Recognition of a Bacillota carrier domain by a helical minibinder

The target was a carrier domain-containing protein from Bacillota, or possibly one domain of it: MLDELYGIIAEVCYFEKEEMHPALSVADDLAVSSVMIVEMIAMIETRLGFNVEEQVDELISCETLGEMTALVARLGKAYAAAQAMSGR

The starting design was a minibinder of 72 residues: SAWSLYSPAQRRAIRRALHEEAMRKLTRLAERYLSLLEELRNASPEDAEEVERKYQEARRELIAYVARIRAQ

The predicted pose of the binder on its target:
Amino acid sequence: MLDELYGIIAEVCYFEKEEMHPALSVADDLAVSSVMIVEMIAMIETRLGFNVEEQVDELISCETLGEMTALVARLGKAYAAAQAMSGR
Amino acid sequence: SAWSLYSPAQRRAIRRALHEEAMRKLTRLAERYLSLLEELRNASPEDAEEVERKYQEARRELIAYVARIRAQ
């Protein structure tokens, strides 16, 4: 999950994946705009199969890459758990 | 290909230039999506259904467009 999220975020920001670490500032280091957050949400849905748009305001409010990826990872785990239960 | 001869910064600049037109359209779609999301949050009961319709249309277009431009 985390490696895939770093790849998505690096692609949106035009960074190298090797530059990604949790202390990076979303605003100051990555220069993430709200438009880029929306793009990330769409890419997470298309590539990873889950939707985080209900948390768009929380994602915009993240200060660090670590906060942003932790939020997305938590939501992805919740989705995967729900899918396993519904697949019965 | 000569791609490996470029520096990381040169490759980043080339990727940005190739995506410039797509990124301009993405920006318009994303800004419309965010604007409608805010409008929906503030909509009166009289307006909520129409604003919801516009929001869902913008959302569908945004997701479809991102899937198209990033599949390359």

The target site combined a nonpolar helical surface, made of Val35, Val38, Ala42 and Met43, with the loop residue Tyr14 and many acidic side chains, including Glu11, Glu16, Glu39, Glu45, Glu53 and Asp57. The binder lay across it with two helices. All structures and effects on binding were computed, not measured. Each candidate was made from, and compared with, the best design so far, called the incumbent. Residues below belong to the binder unless identified as the target's.

The first candidate carried Tyr55→Phe in helix 2, where tyrosine had hydrogen-bonded to target Glu53. Incorporating it was predicted to boost affinity, and the candidate became the incumbent. Phe55 packed against that glutamate, while Arg41 gained a hydrogen bond to the backbone of target Glu54. The position apparently profited more from ring packing than from a hydroxyl, which is costly to remove from water.

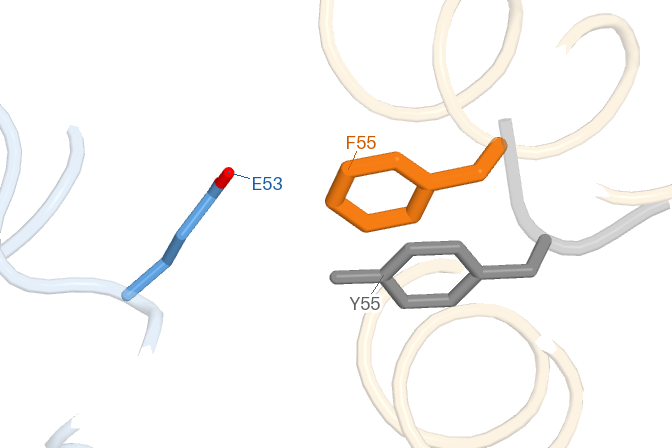
Tyr55→Phe is shown beside target Glu53, with the old side chain gray, the new one orange and the target residue blue. Throughout, dashed lines are the polar contacts of just the one model drawn; the text follows the consensus of the predictions, so the two can differ.

Arg15→Lys in helix 1 came with Ile63→His in helix 2. The arginine had packed and hydrogen-bonded with target Tyr14 and paired with target Glu16; the isoleucine had touched target Ala42. Predicted binding improved, and both mutations were kept. Lys15 retained the packing and salt bridge, and His63 extended its reach to target Glu45. That broader contact may have helped, although neither mutation was tested alone.

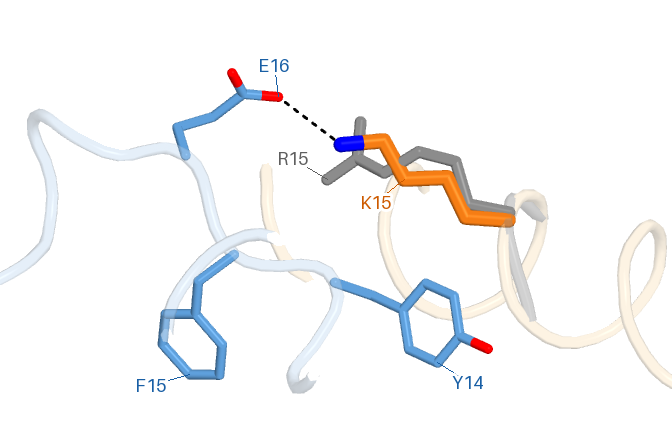
Arg15→Lys is shown with target Tyr14, Phe15 and Glu16.

The next candidate combined Leu26→Asn, Arg41→Glu and Ile69→Arg. In helix 1, Leu26 had covered target Val35 and Glu39, and Arg41 had engaged target Glu54 and Asp57; Ile69 in helix 2 had only grazed target Glu39. The mutations were expected to make binding much weaker and were discarded. No reliable complex emerged, but lost nonpolar packing and an acid placed near target Asp57 were plausible causes.

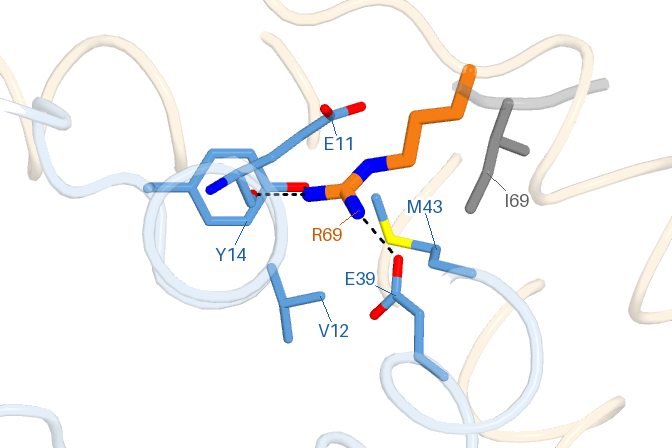
Ile69→Arg is shown with target Glu11, Tyr14, Glu39 and Met43.

Arg70→Tyr replaced a helix 2 residue that had rested on target Glu11 and Met43, hydrogen-bonded to the former's backbone and formed a salt bridge with target Glu39. It was predicted to reduce affinity sharply, and the incumbent stood. Tyrosine exchanged the salt bridge for a hydrogen bond and lost the backbone bond. Leu26 and Thr27 also left target Val35, suggesting that accommodating the large ring disturbed distant packing.

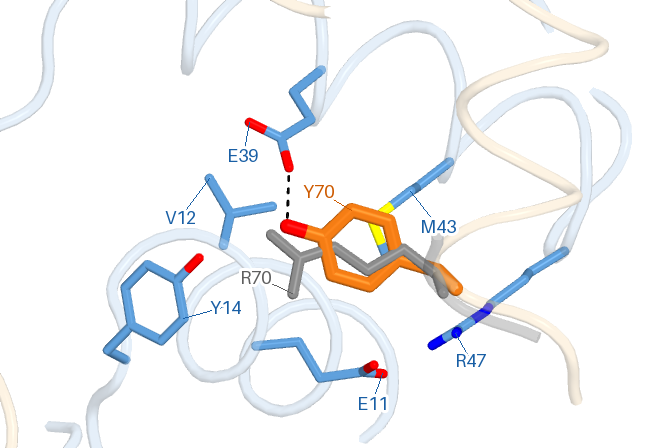
Arg70→Tyr is shown with target Glu11, Glu39 and Met43.

Pro8→Lys and Leu26→Phe altered a proline that had brushed target Glu19 and the leucine over target Val35 and Glu39. Modelled binding weakened greatly, and the pair was dropped. Lys8 found no stable partner. Phe26 reached target Val38 as well, but Val66 lost target Glu39 and Ala42, and Lys15 lost its salt bridge. Despite new polar contacts elsewhere, the bulkier ring may have unseated the binder.

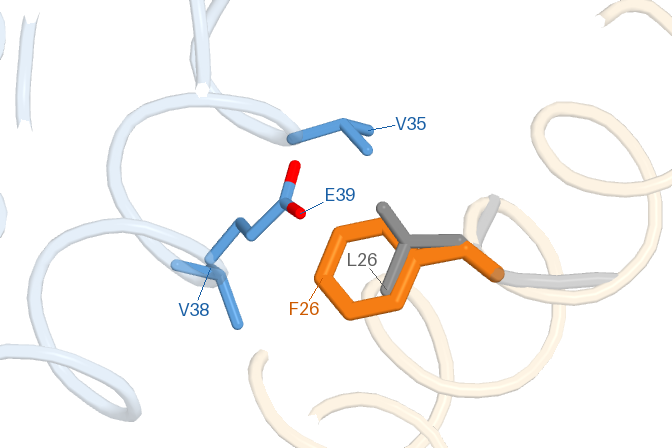
Leu26→Phe is shown with target Val35, Val38 and Glu39.

Arg41→Lys and Arg70→Phe changed both the arginine beside target Glu54 and Asp57 and the one beside target Glu11, Glu39 and Met43. Adding them was expected to make binding far weaker, and neither was retained. The binder could not be placed with confidence. The earlier tyrosine result cast suspicion on a large ring at position 70, although the lysine could also have contributed.

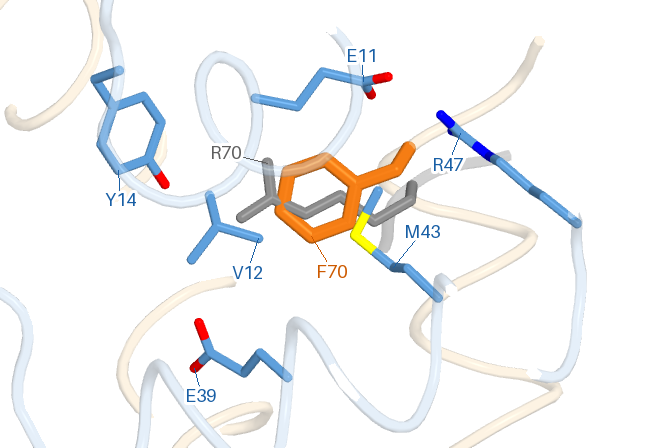
Arg70→Phe is shown with target Glu11, Glu39 and Met43.

Lys15→Glu, Ala30→Val and Arg41→Asp all fell in helix 1. The basic residues had paired with target Glu16 and Asp57, respectively, and the alanine had sat against target Val35 and Val38. Incorporating the set was predicted to lower affinity greatly, so it was rejected. No dependable binding mode was found. Both charge reversals probably invited repulsion, and the branched valine may have crowded a close fit.

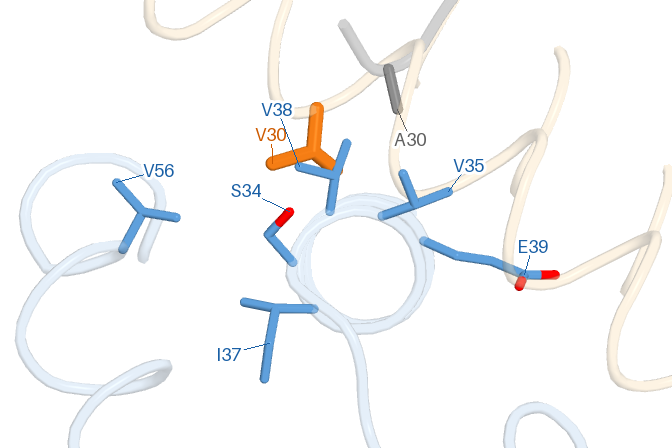
Ala30→Val, overlaid on the incumbent's pose, is shown with target Ser34, Val35 and Val38.

His19→Arg, at a helix 1 contact with target Tyr14, accompanied Arg70→His, at the contact with target Glu11, Glu39 and Met43. Predicted binding was essentially unchanged, and the incumbent remained. Arg19 added a hydrogen bond to target Tyr14 and a salt bridge to target Glu39, while His70 hydrogen-bonded to target Glu11 and Glu39. Losses elsewhere, including the Lys15 salt bridge and the bond from Tyr33 to target Glu53, may have offset these gains.

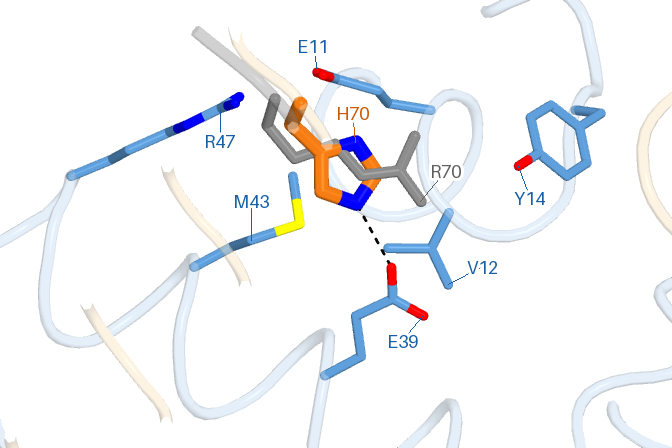
Arg70→His is shown with target Glu11, Glu39 and Met43.

Arg12→Leu was paired with Ala30→Arg. Arg12, in helix 1, had lain against target Tyr14 and Phe15 and formed a salt bridge with target Glu19; Ala30 had faced target Val35 and Val38. The pair was expected to make binding much weaker and was set aside. With no credible complex to inspect, a reasonable inference was that a long, charged side chain fitted poorly against the valines, perhaps compounded by losing the salt bridge.

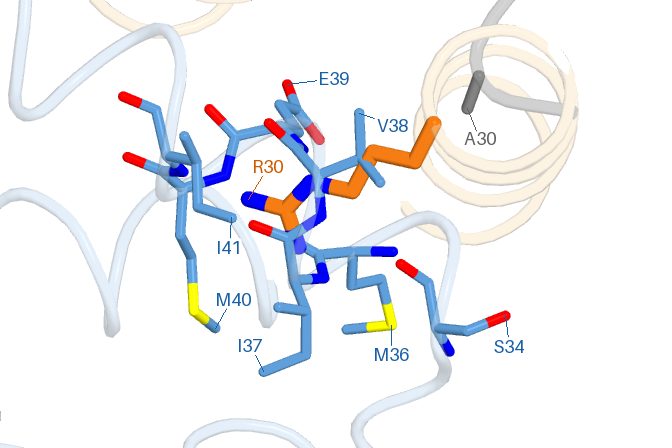
Ala30→Arg, overlaid on the incumbent's pose, is shown with target Ser34, Val38 and Glu39.

Thr27→Arg and Phe55→Arg replaced residues packed against target Val35 and Glu53, respectively. Incorporating them was predicted to reduce affinity, and the incumbent stayed. Arg27 still touched the valine and Arg55 formed a salt bridge with the glutamate, but Arg41 lost its bond to the backbone of target Glu54. That bond had appeared with Phe55, so the ring may have supported a geometry that charge pairing did not.

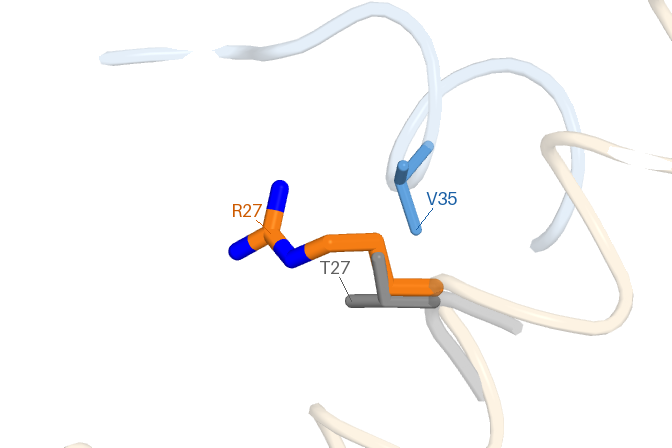
Thr27→Arg is shown with target Val35.

Arg59→Lys and Arg70→Gln both lay in helix 2. Arg59 had bridged target Glu45 and Glu53, and Arg70 had contacted target Glu11, Glu39 and Met43. Computed binding improved, making this candidate the incumbent. Lys59 preserved the salt bridges, whereas Gln70 touched only target Met43. The contacts did not explain the gain, but a positive charge at position 70 was evidently dispensable.

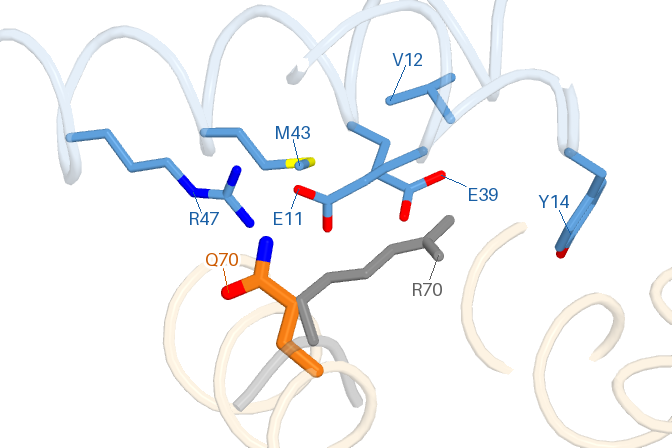
Arg70→Gln is shown with target Glu11, Glu39 and Met43.

Arg12→Asp and Phe55→Tyr changed the arginine at target Tyr14, Phe15 and Glu19 and the ring against target Glu53. Adding them was expected to make binding far weaker, and both were discarded. Tyr55 regained its original hydrogen bond, but Asp12 had no lasting contact, and neighbouring Arg11, Lys15 and Arg16 each lost an interaction. The acid probably loosened this basic stretch, while the tyrosine undid an earlier gain.

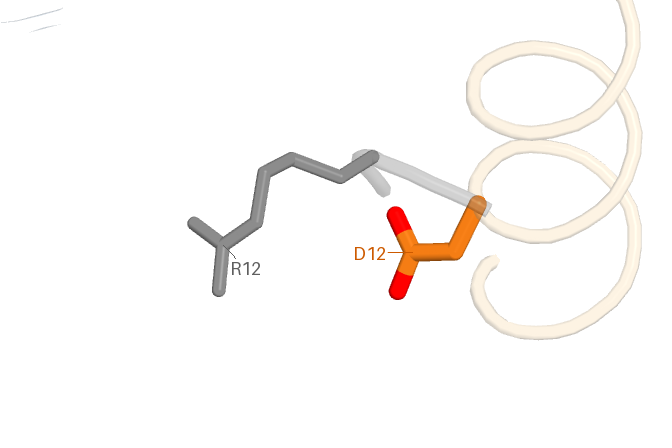
Arg12→Asp is shown with the old binder overlaid on the new pose and no target residue near enough to draw.

Lys15→Gly removed a side chain that had packed against target Tyr14. It was predicted to reduce affinity and was not kept. Glycine scarcely reached the ring, and the salt bridges from Arg11 and Arg12 to target Glu16 and Glu19 disappeared. Lost packing and glycine's tendency to destabilize helices could both account for an effect that spread to the neighbours.

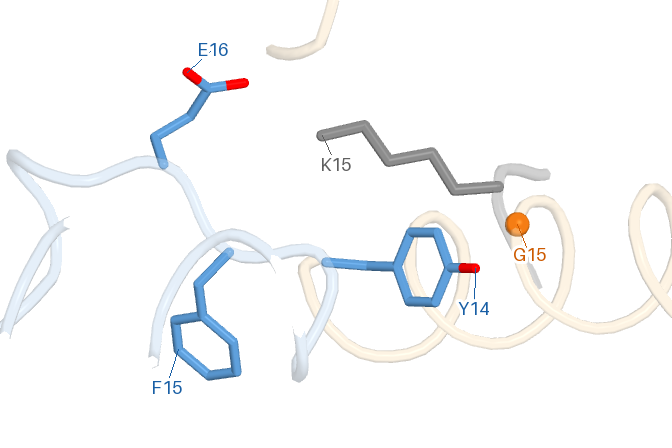
Lys15→Gly is shown with target Tyr14, Phe15 and Glu16.

Pro8→Ser and Leu26→Asn revisited the marginal contact with target Glu19 and the packing over target Val35 and Glu39. Predicted binding weakened greatly, leaving the incumbent in place. Ser8 remained peripheral. Asn26 hydrogen-bonded to target Glu39 but lost the valine, and Val66 came away from that glutamate. A new hydrogen bond seemed a poor exchange for leucine's nonpolar fit.

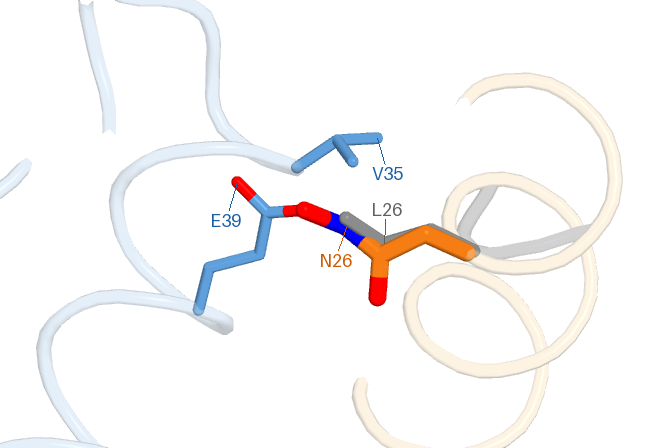
Leu26→Asn is shown with target Val35 and Glu39.

Leu37→His, Arg41→Trp and Phe55→Leu clustered at one end of the interface. Leu37 had skimmed target Glu53 and Val56, Arg41 had held target Glu54 and Asp57, and Phe55 had covered target Glu53. Together they were expected to make binding much weaker, and none was retained. The model gave no trustworthy arrangement, so the loss of the arginine's polar bonds was only one possible cause.

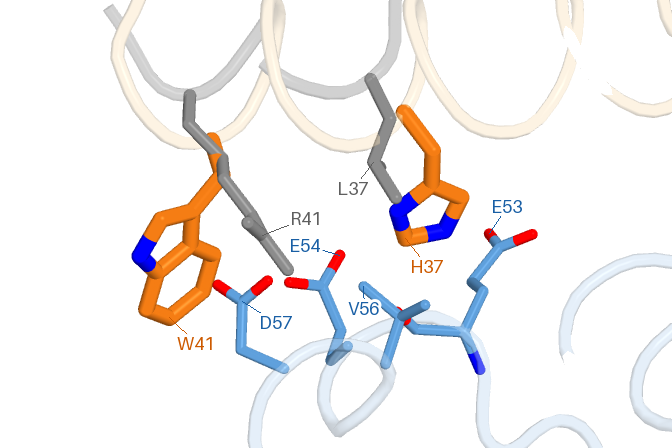
Arg41→Trp and Leu37→His, overlaid on the incumbent's pose, are shown with target Glu53, Glu54, Val56 and Asp57.

Tyr33→Phe came with Lys59→Arg. The helix 1 tyrosine had touched target Val38 and hydrogen-bonded to target Glu53; the lysine had bridged target Glu45 and Glu53. Incorporating both was predicted to leave affinity about the same, and the incumbent was retained. Phe33 kept the valine contact, Arg59 kept the bridges, and both packed against target Glu53. These conservative exchanges apparently preserved what mattered, a ring and a positive charge.

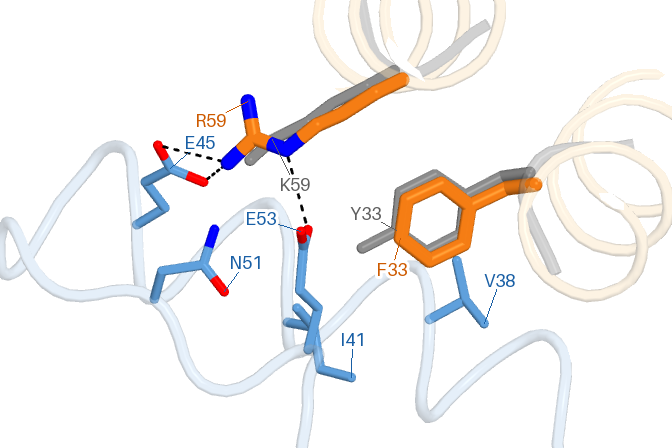
Lys59→Arg and Tyr33→Phe are shown with target Val38, Glu45 and Glu53.

Another candidate combined Arg11→Glu, Ala30→Gly and Gln70→Leu. Arg11 had paired with target Glu16, Ala30 had met target Val35 and Val38, and Gln70 had touched target Met43. Modelled binding weakened severely, and the set was rejected. Leu70 kept the methionine contact, but the new Glu11 had no steady partner, Gly30 hardly met target Val38, and Glu38 approached the like-charged target Asp57. Repulsion and lost packing probably both contributed.

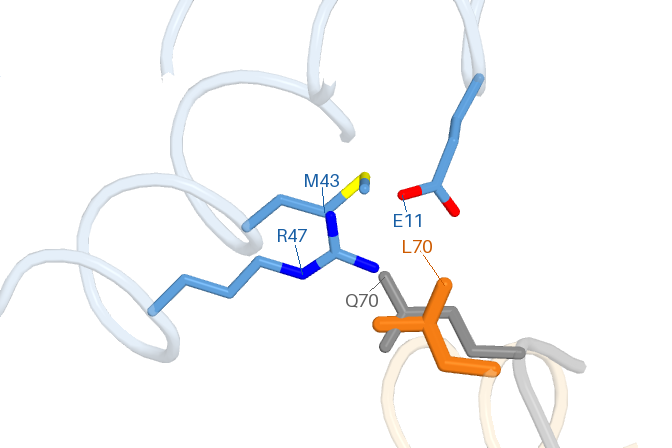
Gln70→Leu is shown with target Glu11, Met43 and Arg47.

Ala30→Thr and Leu34→Trp affected successive turns of helix 1, where alanine had contacted target Val35 and Val38, and leucine target Val38 and Val56. Adding them was expected to make binding far weaker, and they were dropped. No well-defined complex resulted. Enlarging both side chains may have overfilled the space around the target's valines.

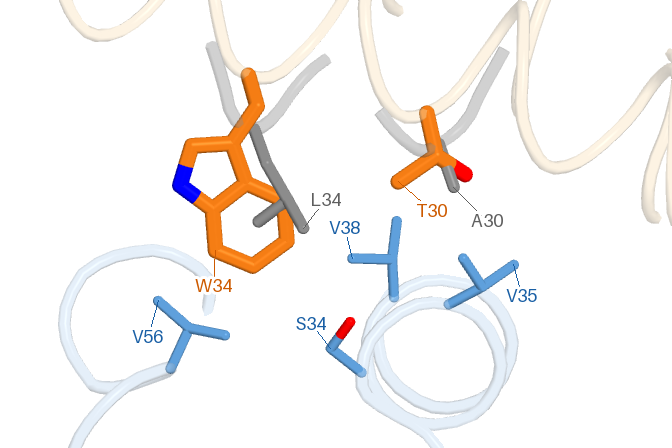
Leu34→Trp and Ala30→Thr, overlaid on the incumbent's pose, are shown with target Val35, Val38 and Val56.

Ser4→Asp in a loop accompanied Lys54→Arg and Leu62→Val in helix 2. Of the old residues, only Leu62 had a persistent contact, with target Val38. Incorporating the three was predicted to boost affinity, and the candidate became the incumbent. Val62 kept that contact, Asp4 and Arg54 made no steady ones, and Glu38 came near target Asp57. Valine may have fitted more comfortably, but the contacts offered no clear explanation.

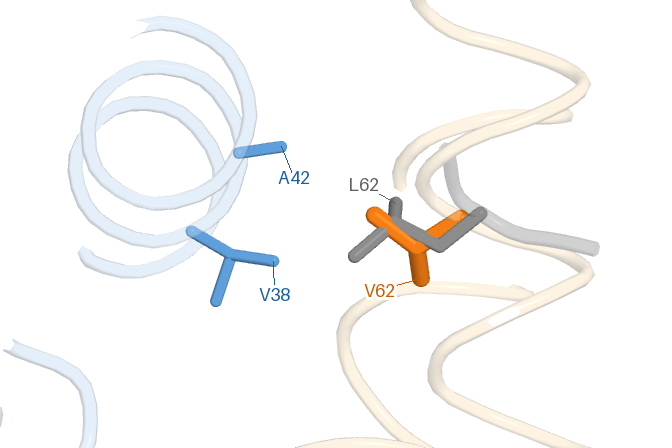
Leu62→Val is shown with target Val38 and Ala42.

This last candidate was the best overall and was predicted to bind far better than the starting design. It carried Ser4→Asp, Arg15→Lys, Lys54→Arg, Tyr55→Phe, Arg59→Lys, Leu62→Val, Ile63→His and Arg70→Gln, giving the sequence: SAWDLYSPAQRRAIKRALHEEAMRKLTRLAERYLSLLEELRNASPEDAEEVERRFQEAKREVHAYVARIQAQ

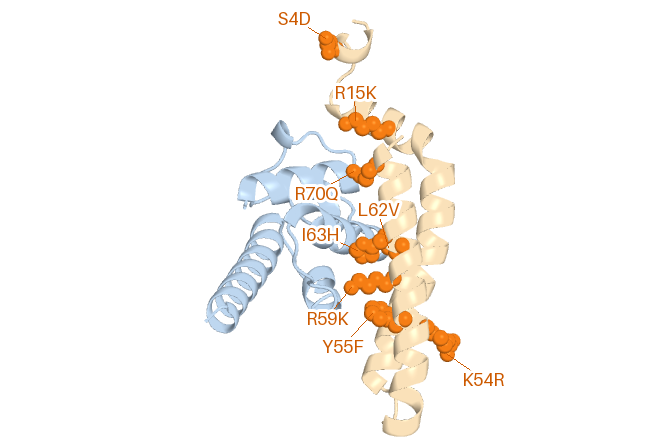
The final complex is shown with the target pale blue, the binder pale orange and side chains that differ from the start as orange spheres.

The predictions favored a closely fitted nonpolar centre over target Val35, Val38 and Val56, built from Leu26, Ala30, Leu34, Leu37 and Val62, with an aromatic ring at position 33. Every candidate that altered Leu26, Ala30 or Leu34 fared much worse, although each carried several mutations. Phenylalanine was preferred to tyrosine at position 55, against target Glu53, and His63 and Val66 completed the packing along helix 2.

Around that centre, the predictions favored basic side chains facing the target's acids: Arg11, Arg12 and Lys15 near target Tyr14, Glu16 and Glu19; Arg41 at target Glu54 and Asp57; and lysine or arginine at position 59 between target Glu45 and Glu53. Position 70 accommodated glutamine against target Met43. The changes to avoid appeared to be acids at the basic positions, glycine within the contact helix, a tyrosine or phenylalanine ring at position 70, and any new polar bond obtained at the expense of the central packing.